# A nanobody against a bacterial polymerase nucleotidyl transferase domain-containing protein

The surface covered by this nanobody centred on a helix of the target, a bacterial polymerase nucleotidyl transferase domain-containing protein. The helix presented arginines, an asparagine and a tryptophan, with a short strand and loops alongside. All structures and binding outcomes here were computed, and none was measured experimentally.

Target sequence: MLKPDVRDAVIKYLNAVKDAGIEIEFAVAFGSQVKGGTHEWSDIDLLIVSPSFDSLQDRSAVNLLWRLTARVDSRIEPIPCGSRQWREDDSSVIIEIARKEGEILEAA

Starting nanobody: EVQLVESGGGLVQPGRSLTLSCAASGFTVSDAIMGWYRQAPGKQRELVAAIGDGGPFYADSVKGRFTISRDNAKNSIYLQMNSLRPEDTALYYCAAFLFDTYTYYWGQGTQVTVSS

Predicted complex (target, then binder):
Amino acid sequence: MLKPDVRDAVIKYLNAVKDAGIEIEFAVAFGSQVKGGTHEWSDIDLLIVSPSFDSLQDRSAVNLLWRLTARVDSRIEPIPCGSRQWREDDSSVIIEIARKEGEILEAA
Amino acid sequence: EVQLVESGGGLVQPGRSLTLSCAASGFTVSDAIMGWYRQAPGKQRELVAAIGDGGPFYADSVKGRFTISRDNAKNSIYLQMNSLRPEDTALYYCAAFLFDTYTYYWGQGTQVTVSS
Repeated sequence: MLKPDVRDAVIKYLNAVKDAGIEIEFAVAFGSQVKGGTHEWSDIDLLIVSPSFDSLQDRSAVNLLWRLTARVDSRIEPIPCGSRQWREDDSSVIIEIARKEGEILEAA
Repeated sequence: EVQLVESGGGLVQPGRSLTLSCAASGFTVSDAIMGWYRQAPGKQRELVAAIGDGGPFYADSVKGRFTISRDNAKNSIYLQMNSLRPEDTALYYCAAFLFDTYTYYWGQGTQVTVSS
């Protein structure tokens, strides 16, 4: 389960994304501290499920997702996921982890 | 394979300038959102500046002092840091988010220390 401060940051972020014009079906938070070889930091992995991402080439929406993290919480790592991809793609390890371990969040 | 290699960090006095460089290989920088993040001891990692299709954007704490740029011919990004303050002291990371694969890549980081 997400800590309250993390949940608040995610909800604020999702509202910012919605206010910017990106339709969100829901989001899935699956947070862990990422420990790469020489780096330690806390990440909030956030799958953004939207019909806008059923095409891999919508770069304007993806750029906007990234810009909005700077406004809300730079620990958020948004990962675009199509609505159809969420329902039908069983080849992605990231999506399977999100399905099994993630917490679903909706914009207010 | 994707690599990001940062350079240019160091110890500087307040008010001075530094330029950080990040050389990319394994992808073309114009096919990614490229960014600089920093993390100070005991603080959350923060996005400092990024550059994608719509040009650069900056955290409020560095606007007017820092400039991100991209050199496609050298496949590199830079962070020009002017008017440095002690609160800019951090480990600075280059990062990439590739549009083609939705995959994140991180460099090793370069230390910037601003102290009298």

Residues are numbered sequentially along each chain, not by an antibody scheme. Every swap was in the binder, and each mutant was built from and compared with the current lead, the best design up to that point.

## CDR2 and CDR3 at the helix

The first mutant, D53E, lengthened a CDR2 aspartate that formed a salt bridge with target Arg59 and a backbone hydrogen bond to target Asn63. Predicted affinity was about the same, so the starting design remained the lead. Glutamate lay against Arg59 without the salt bridge, suggesting that this pairing was dispensable here.

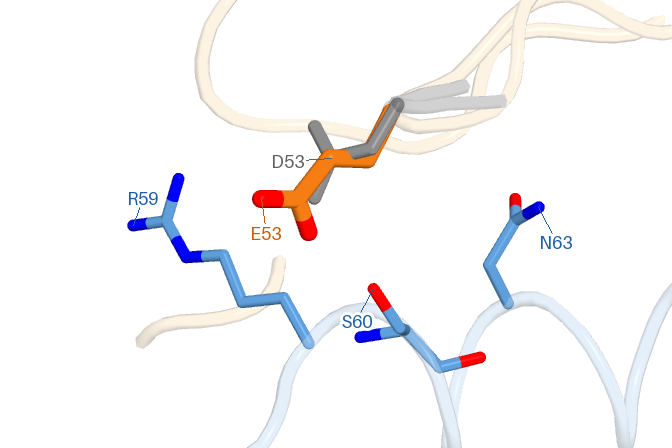
D53E beside target Arg59, Ser60 and Asn63, with the old side chain gray, the new one orange and target residues blue. The close-ups each come from a single predicted structure, whose polar contacts are dashed; the text counts only contacts that most of the models share.

F99Y added a hydroxyl to a CDR3 ring resting on target Arg59, Val62 and Asn63. The modelled interaction got stronger, and this mutant became the current lead. Tyrosine kept that packing and hydrogen-bonded to Asn63, which probably outweighed the hydrogen bonds lost from binder Ser30, Gln44 and Asp53.

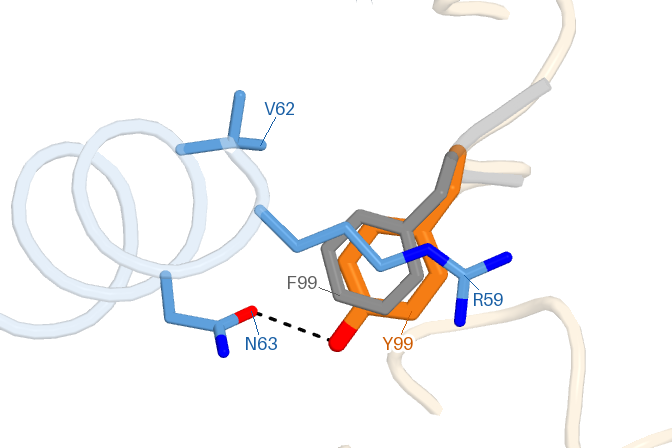
F99Y with target Arg59, Val62 and Asn63.

A50I, G55Y, Y99W and Y102W came together. Binder Ala50 and Gly55 had grazed target Trp66 and Arg67 respectively, while binder Tyr99 held the helix and Tyr102 lay on target Pro80. Predicted binding was essentially unchanged, and the swaps were set aside. The isoleucine reached Trp66 and Arg67, and binder Trp102 bonded to the Pro80 backbone, but position 99 let go of target Val62 and Asn63. Gains and losses may have cancelled.

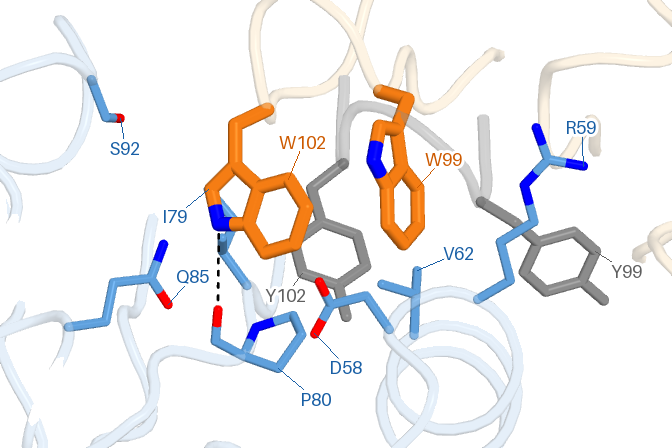
Y102W and Y99W near target Asp58, Arg59, Val62, Ile79 and Pro80.

## Across the helix and strand

Y104P replaced a CDR3 tyrosine that touched target Trp66 and Glu77 and hydrogen-bonded to the backbone of target Pro78. The mutant scored below the current lead. Proline made no lasting contact, and binder Tyr37 also left Trp66. Either the missing contacts or proline's constrained backbone could account for this.

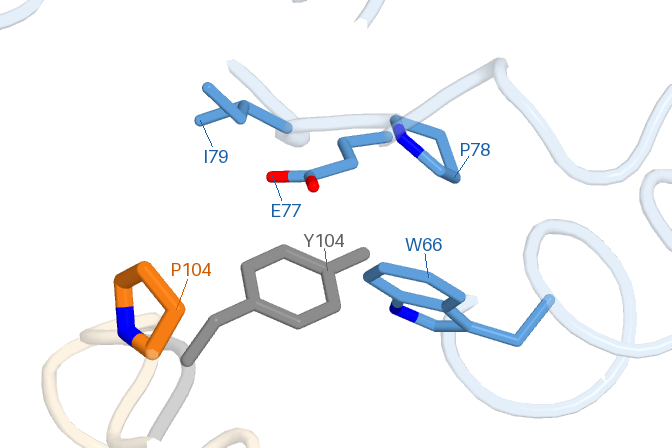
Y104P with target Trp66, Glu77, Pro78 and Ile79.

The next mutant combined G54I, G55T, Y99A and Y104V. Both glycines had brushed target Arg67, whereas the tyrosines were bonded to the helix and strand. Predicted affinity was far lower. No reliable binding arrangement emerged, so blame could not be assigned, although removing both aromatic rings plausibly cost much packing.

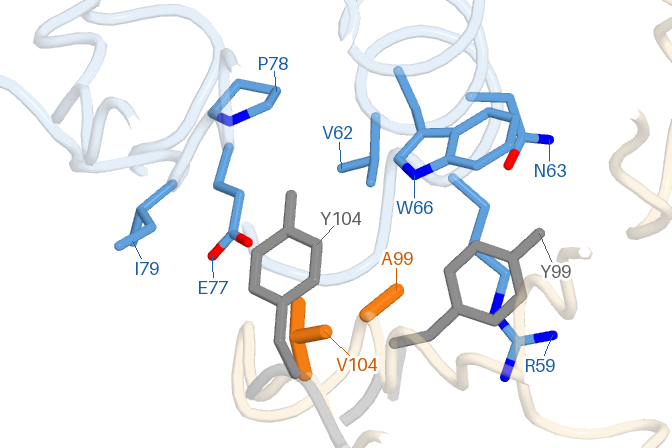
Y104V and Y99A laid onto the lead's pose, near target Arg59, Asn63, Trp66 and Pro78.

Y99Q exchanged the ring on target Arg59, Val62 and Asn63 for a flexible amide. Predicted binding was weaker. Glutamine only skimmed the surface, the nanobody shifted, and binder Tyr102 traded target Pro80 for a hydrogen bond to target Gln85. A polar group alone apparently could not replace the ring.

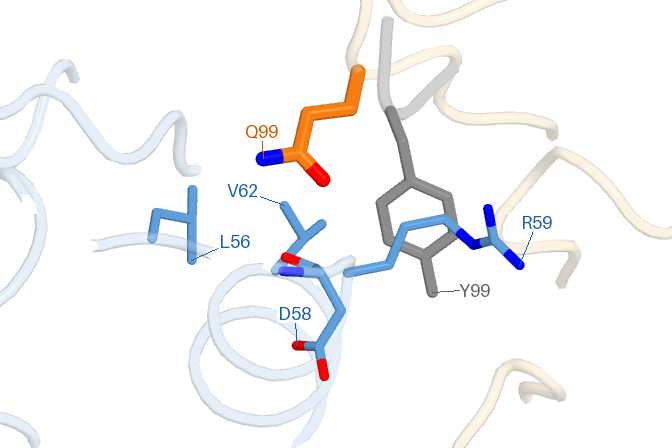
Y99Q, with the old binder laid onto the new pose, beside target Leu56, Asp58, Arg59 and Val62.

I33L and Y104V altered a CDR1 isoleucine on target Asn63 and Trp66, and the tyrosine spanning Trp66 and the strand. This pair scored above the current lead and was carried forward. Leucine kept the same partners, while valine retained Trp66 but lost the strand. These contacts did not explain the gain.

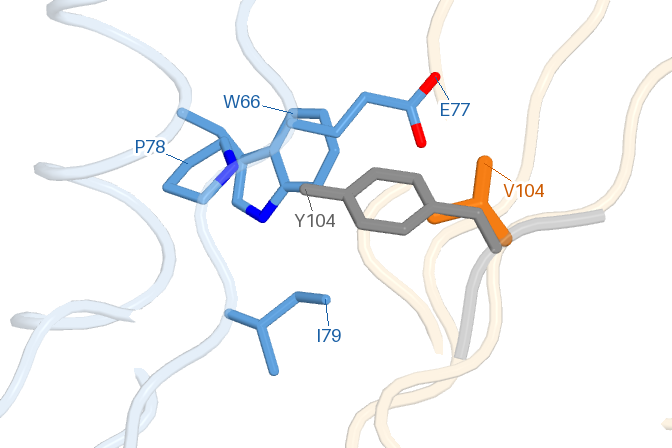
Y104V with target Trp66, Glu77, Pro78 and Ile79.

## The binder's aromatic patch

L33F, F97L, Y99N and Y102F were made together. Binder Leu33 and Tyr99 had rested on the helix, Phe97 on target Val62, Trp66 and Pro80, and binder Tyr102 on that same proline. The modelled interaction got much weaker. The nanobody could not be placed with confidence, perhaps because so much of its packing surface was reshaped at once.

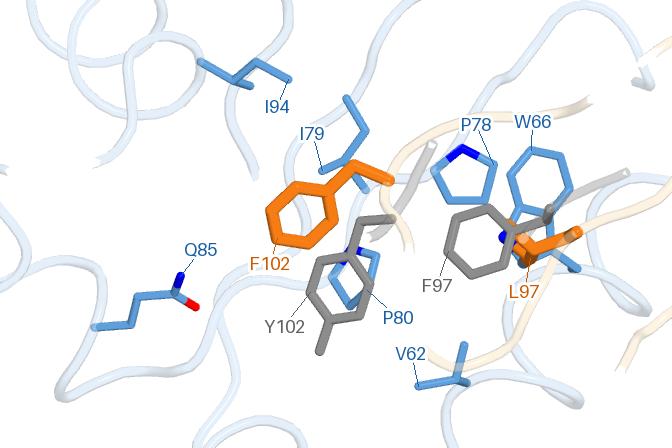
Y102F and F97L near target Val62, Trp66 and Pro80.

Another mutant carried L33Q, G52T, F57D and Y102V. Binder Leu33 and Phe57 had both touched target Trp66, while the glycine grazed target Asn63 and the tyrosine met target Pro80. It scored far below the current lead. Its placement was uncertain, but putting polar groups against the tryptophan was one possible cause.

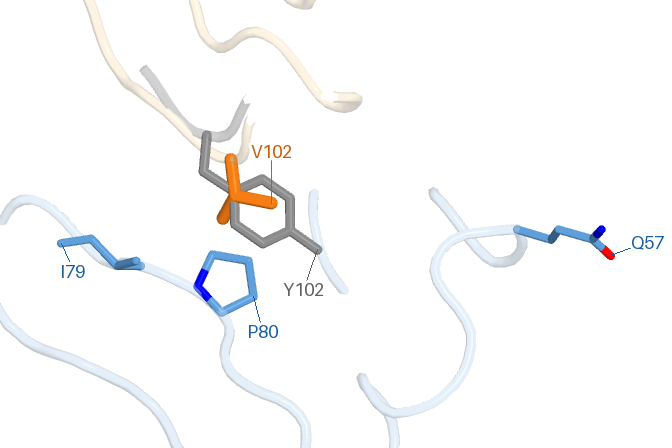
Y102V with target Gln57, Ile79 and Pro80.

Y99R placed a positive charge where tyrosine had contacted target Arg59, Val62 and Asn63. Predicted affinity was much lower, with no dependable docking geometry. Loss of the ring, compounded by repulsion from Arg59, was a likely reason.

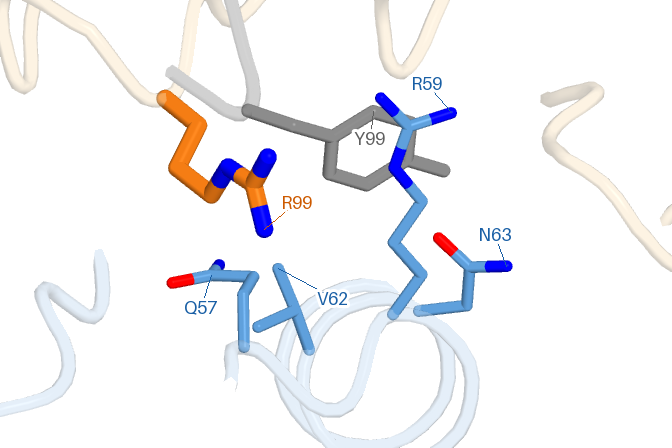
Y99R laid onto the lead's pose, beside target Gln57, Arg59, Val62 and Asn63.

## The polar side of the helix and the rim

G52D introduced an acid at a CDR2 glycine in faint contact with target Asn63. The mutant scored level with the current lead and was not kept. Aspartate hydrogen-bonded to Asn63, but binder Tyr99 lost that partner and binder Asp53 lost its salt bridge, seemingly an even trade.

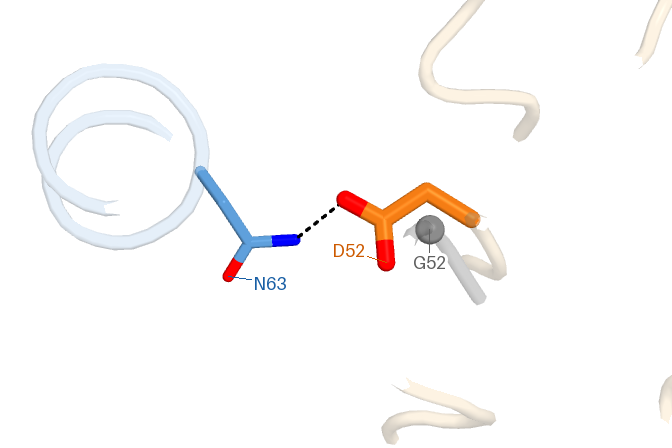
G52D beside target Asn63.

G52D returned alongside G54E, Y102R and V104Y. The glycines had just reached target Asn63, the tyrosine lay on target Pro80, and the valine on target Trp66. Predicted binding was stronger, and all four swaps entered the lead.

Binder Asp52 now formed a salt bridge with target Arg67, and binder Glu54 hydrogen-bonded to target Ser60 and Asn63. The new arginine bonded to target Gln85 and the Pro80 backbone, and the restored tyrosine regained the backbone of target Pro78. Acids plausibly suited the arginine-bearing helix, but no single swap could be credited.

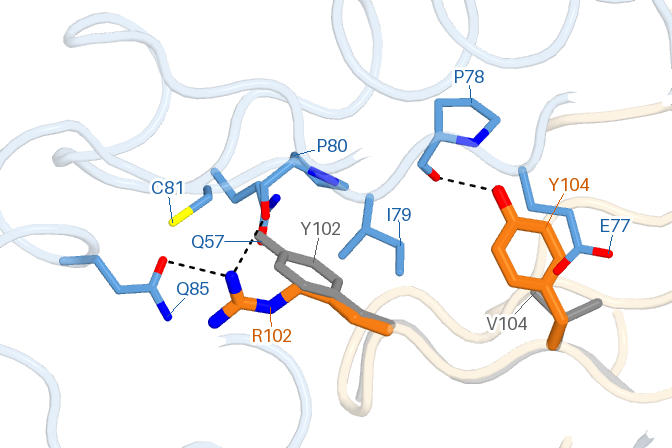
Y102R and V104Y near target Glu77, Pro78, Pro80 and Gln85.

S30V and T103Q changed a CDR1 serine that brushed target Arg59 and a CDR3 threonine with no stable partner. Predicted affinity hardly moved, and the lead stood. Valine bonded to Arg59 through its backbone and glutamine merely grazed target Ile94, so both side chains were probably peripheral.

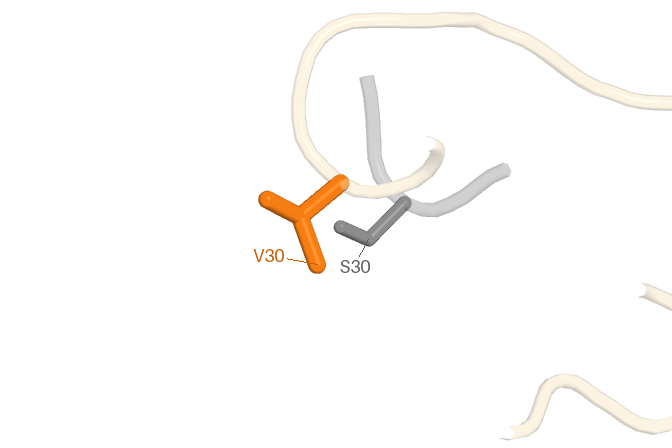
S30V, with no target residue close enough to be drawn.

## Around target Trp66 and Arg67

L33I restored the starting residue where leucine had touched target Asn63 and Trp66. The modelled interaction got stronger, making this the current lead. Isoleucine itself contacted only Trp66, but binder Phe57 gained packing on Trp66 and binder Tyr99 on Asn63, while binder Tyr37 left the tryptophan. The different branching may have let neighbours settle better in this background.

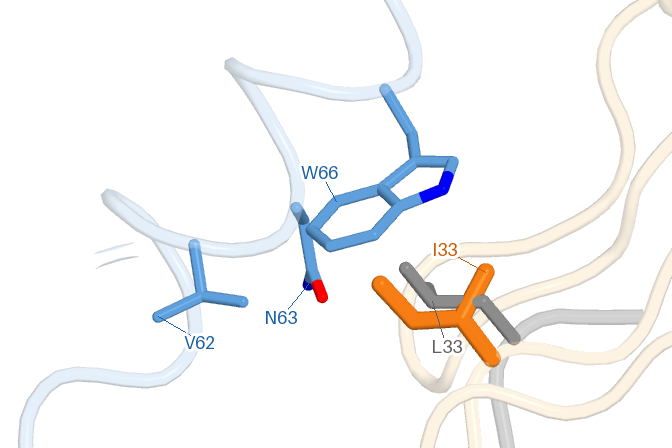
L33I with target Val62, Asn63 and Trp66.

D52Q lengthened and neutralised the aspartate that touched target Asn63 and paired with target Arg67. Predicted binding was far weaker. Glutamine still hydrogen-bonded to both, and binder Glu54 took over the salt bridge, but it and binder Asp53 lost their bonds to Asn63. The charge at position 52 may have organised this network, although the contacts only partly explained so large a drop.

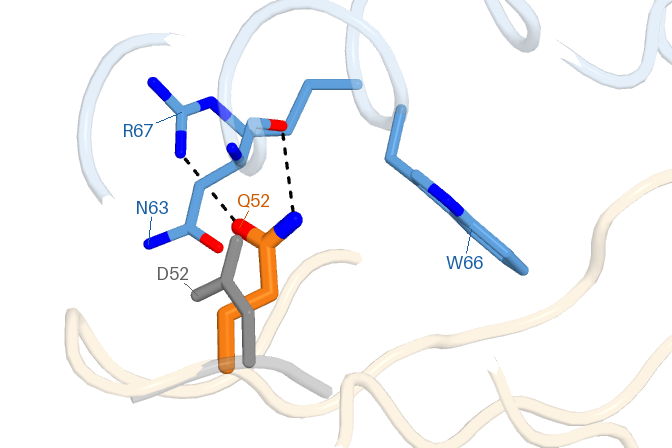
D52Q with target Asn63, Trp66 and Arg67.

F97L and R102F were paired. The phenylalanine had bridged target Val62, Trp66 and Pro80, and the arginine, in this lead, lay on target Phe53 and Leu56 and bonded to the target backbone at Phe53 and Ser55. The mutant scored far below the current lead. Leucine retained only Trp66, and the new phenylalanine touched Leu56, Val62 and Pro80 without those bonds. Either loss could have been responsible.

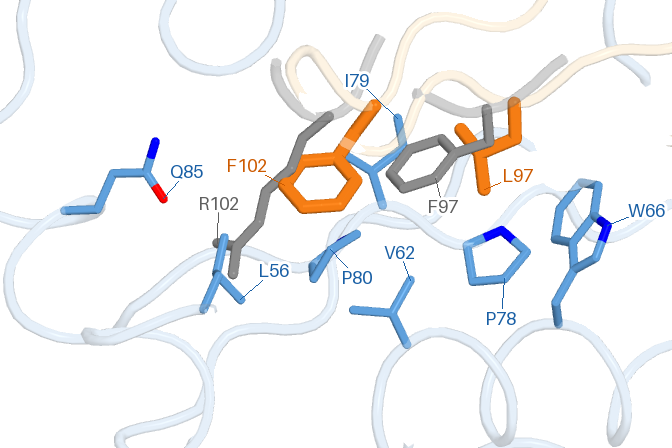
R102F and F97L near target Leu56, Val62, Trp66 and Pro80.

## The whole interface

The best design was the lead produced by L33I. It differed from the start by G52D, G54E, F99Y and Y102R, and its predicted affinity was far higher, with a confidently modelled interface.

Final nanobody: EVQLVESGGGLVQPGRSLTLSCAASGFTVSDAIMGWYRQAPGKQRELVAAIDDEGPFYADSVKGRFTISRDNAKNSIYLQMNSLRPEDTALYYCAAFLYDTRTYYWGQGTQVTVSS

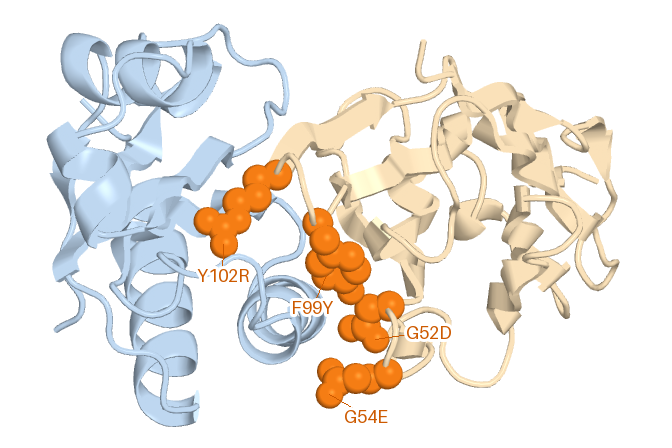
The final complex, with the target pale blue, the binder pale orange and side chains that differ from the start as orange spheres.

The predictions favored hydrophobic packing around target Trp66, supplied by binder Ile33, Phe57, Phe97 and Tyr104. Binder position 99 did best with tyrosine, whose ring covered the helix while it hydrogen-bonded to target Asn63. Acids at binder positions 52 to 54 complemented target Arg59, Asn63 and Arg67, with aspartate much preferred to glutamine at 52 once that cluster was present. Binder Arg102 offered hydrogen bonds to the target backbone, though its partners varied and its contribution was never isolated. In the framework, Gln44 and Arg45 engaged target Arg75 and Glu77.

The swaps to avoid, by these predictions, were glutamine or arginine at binder position 99, proline at 104, glutamine in place of Asp52, and combinations that removed Phe97 or traded several aromatic rings for smaller side chains.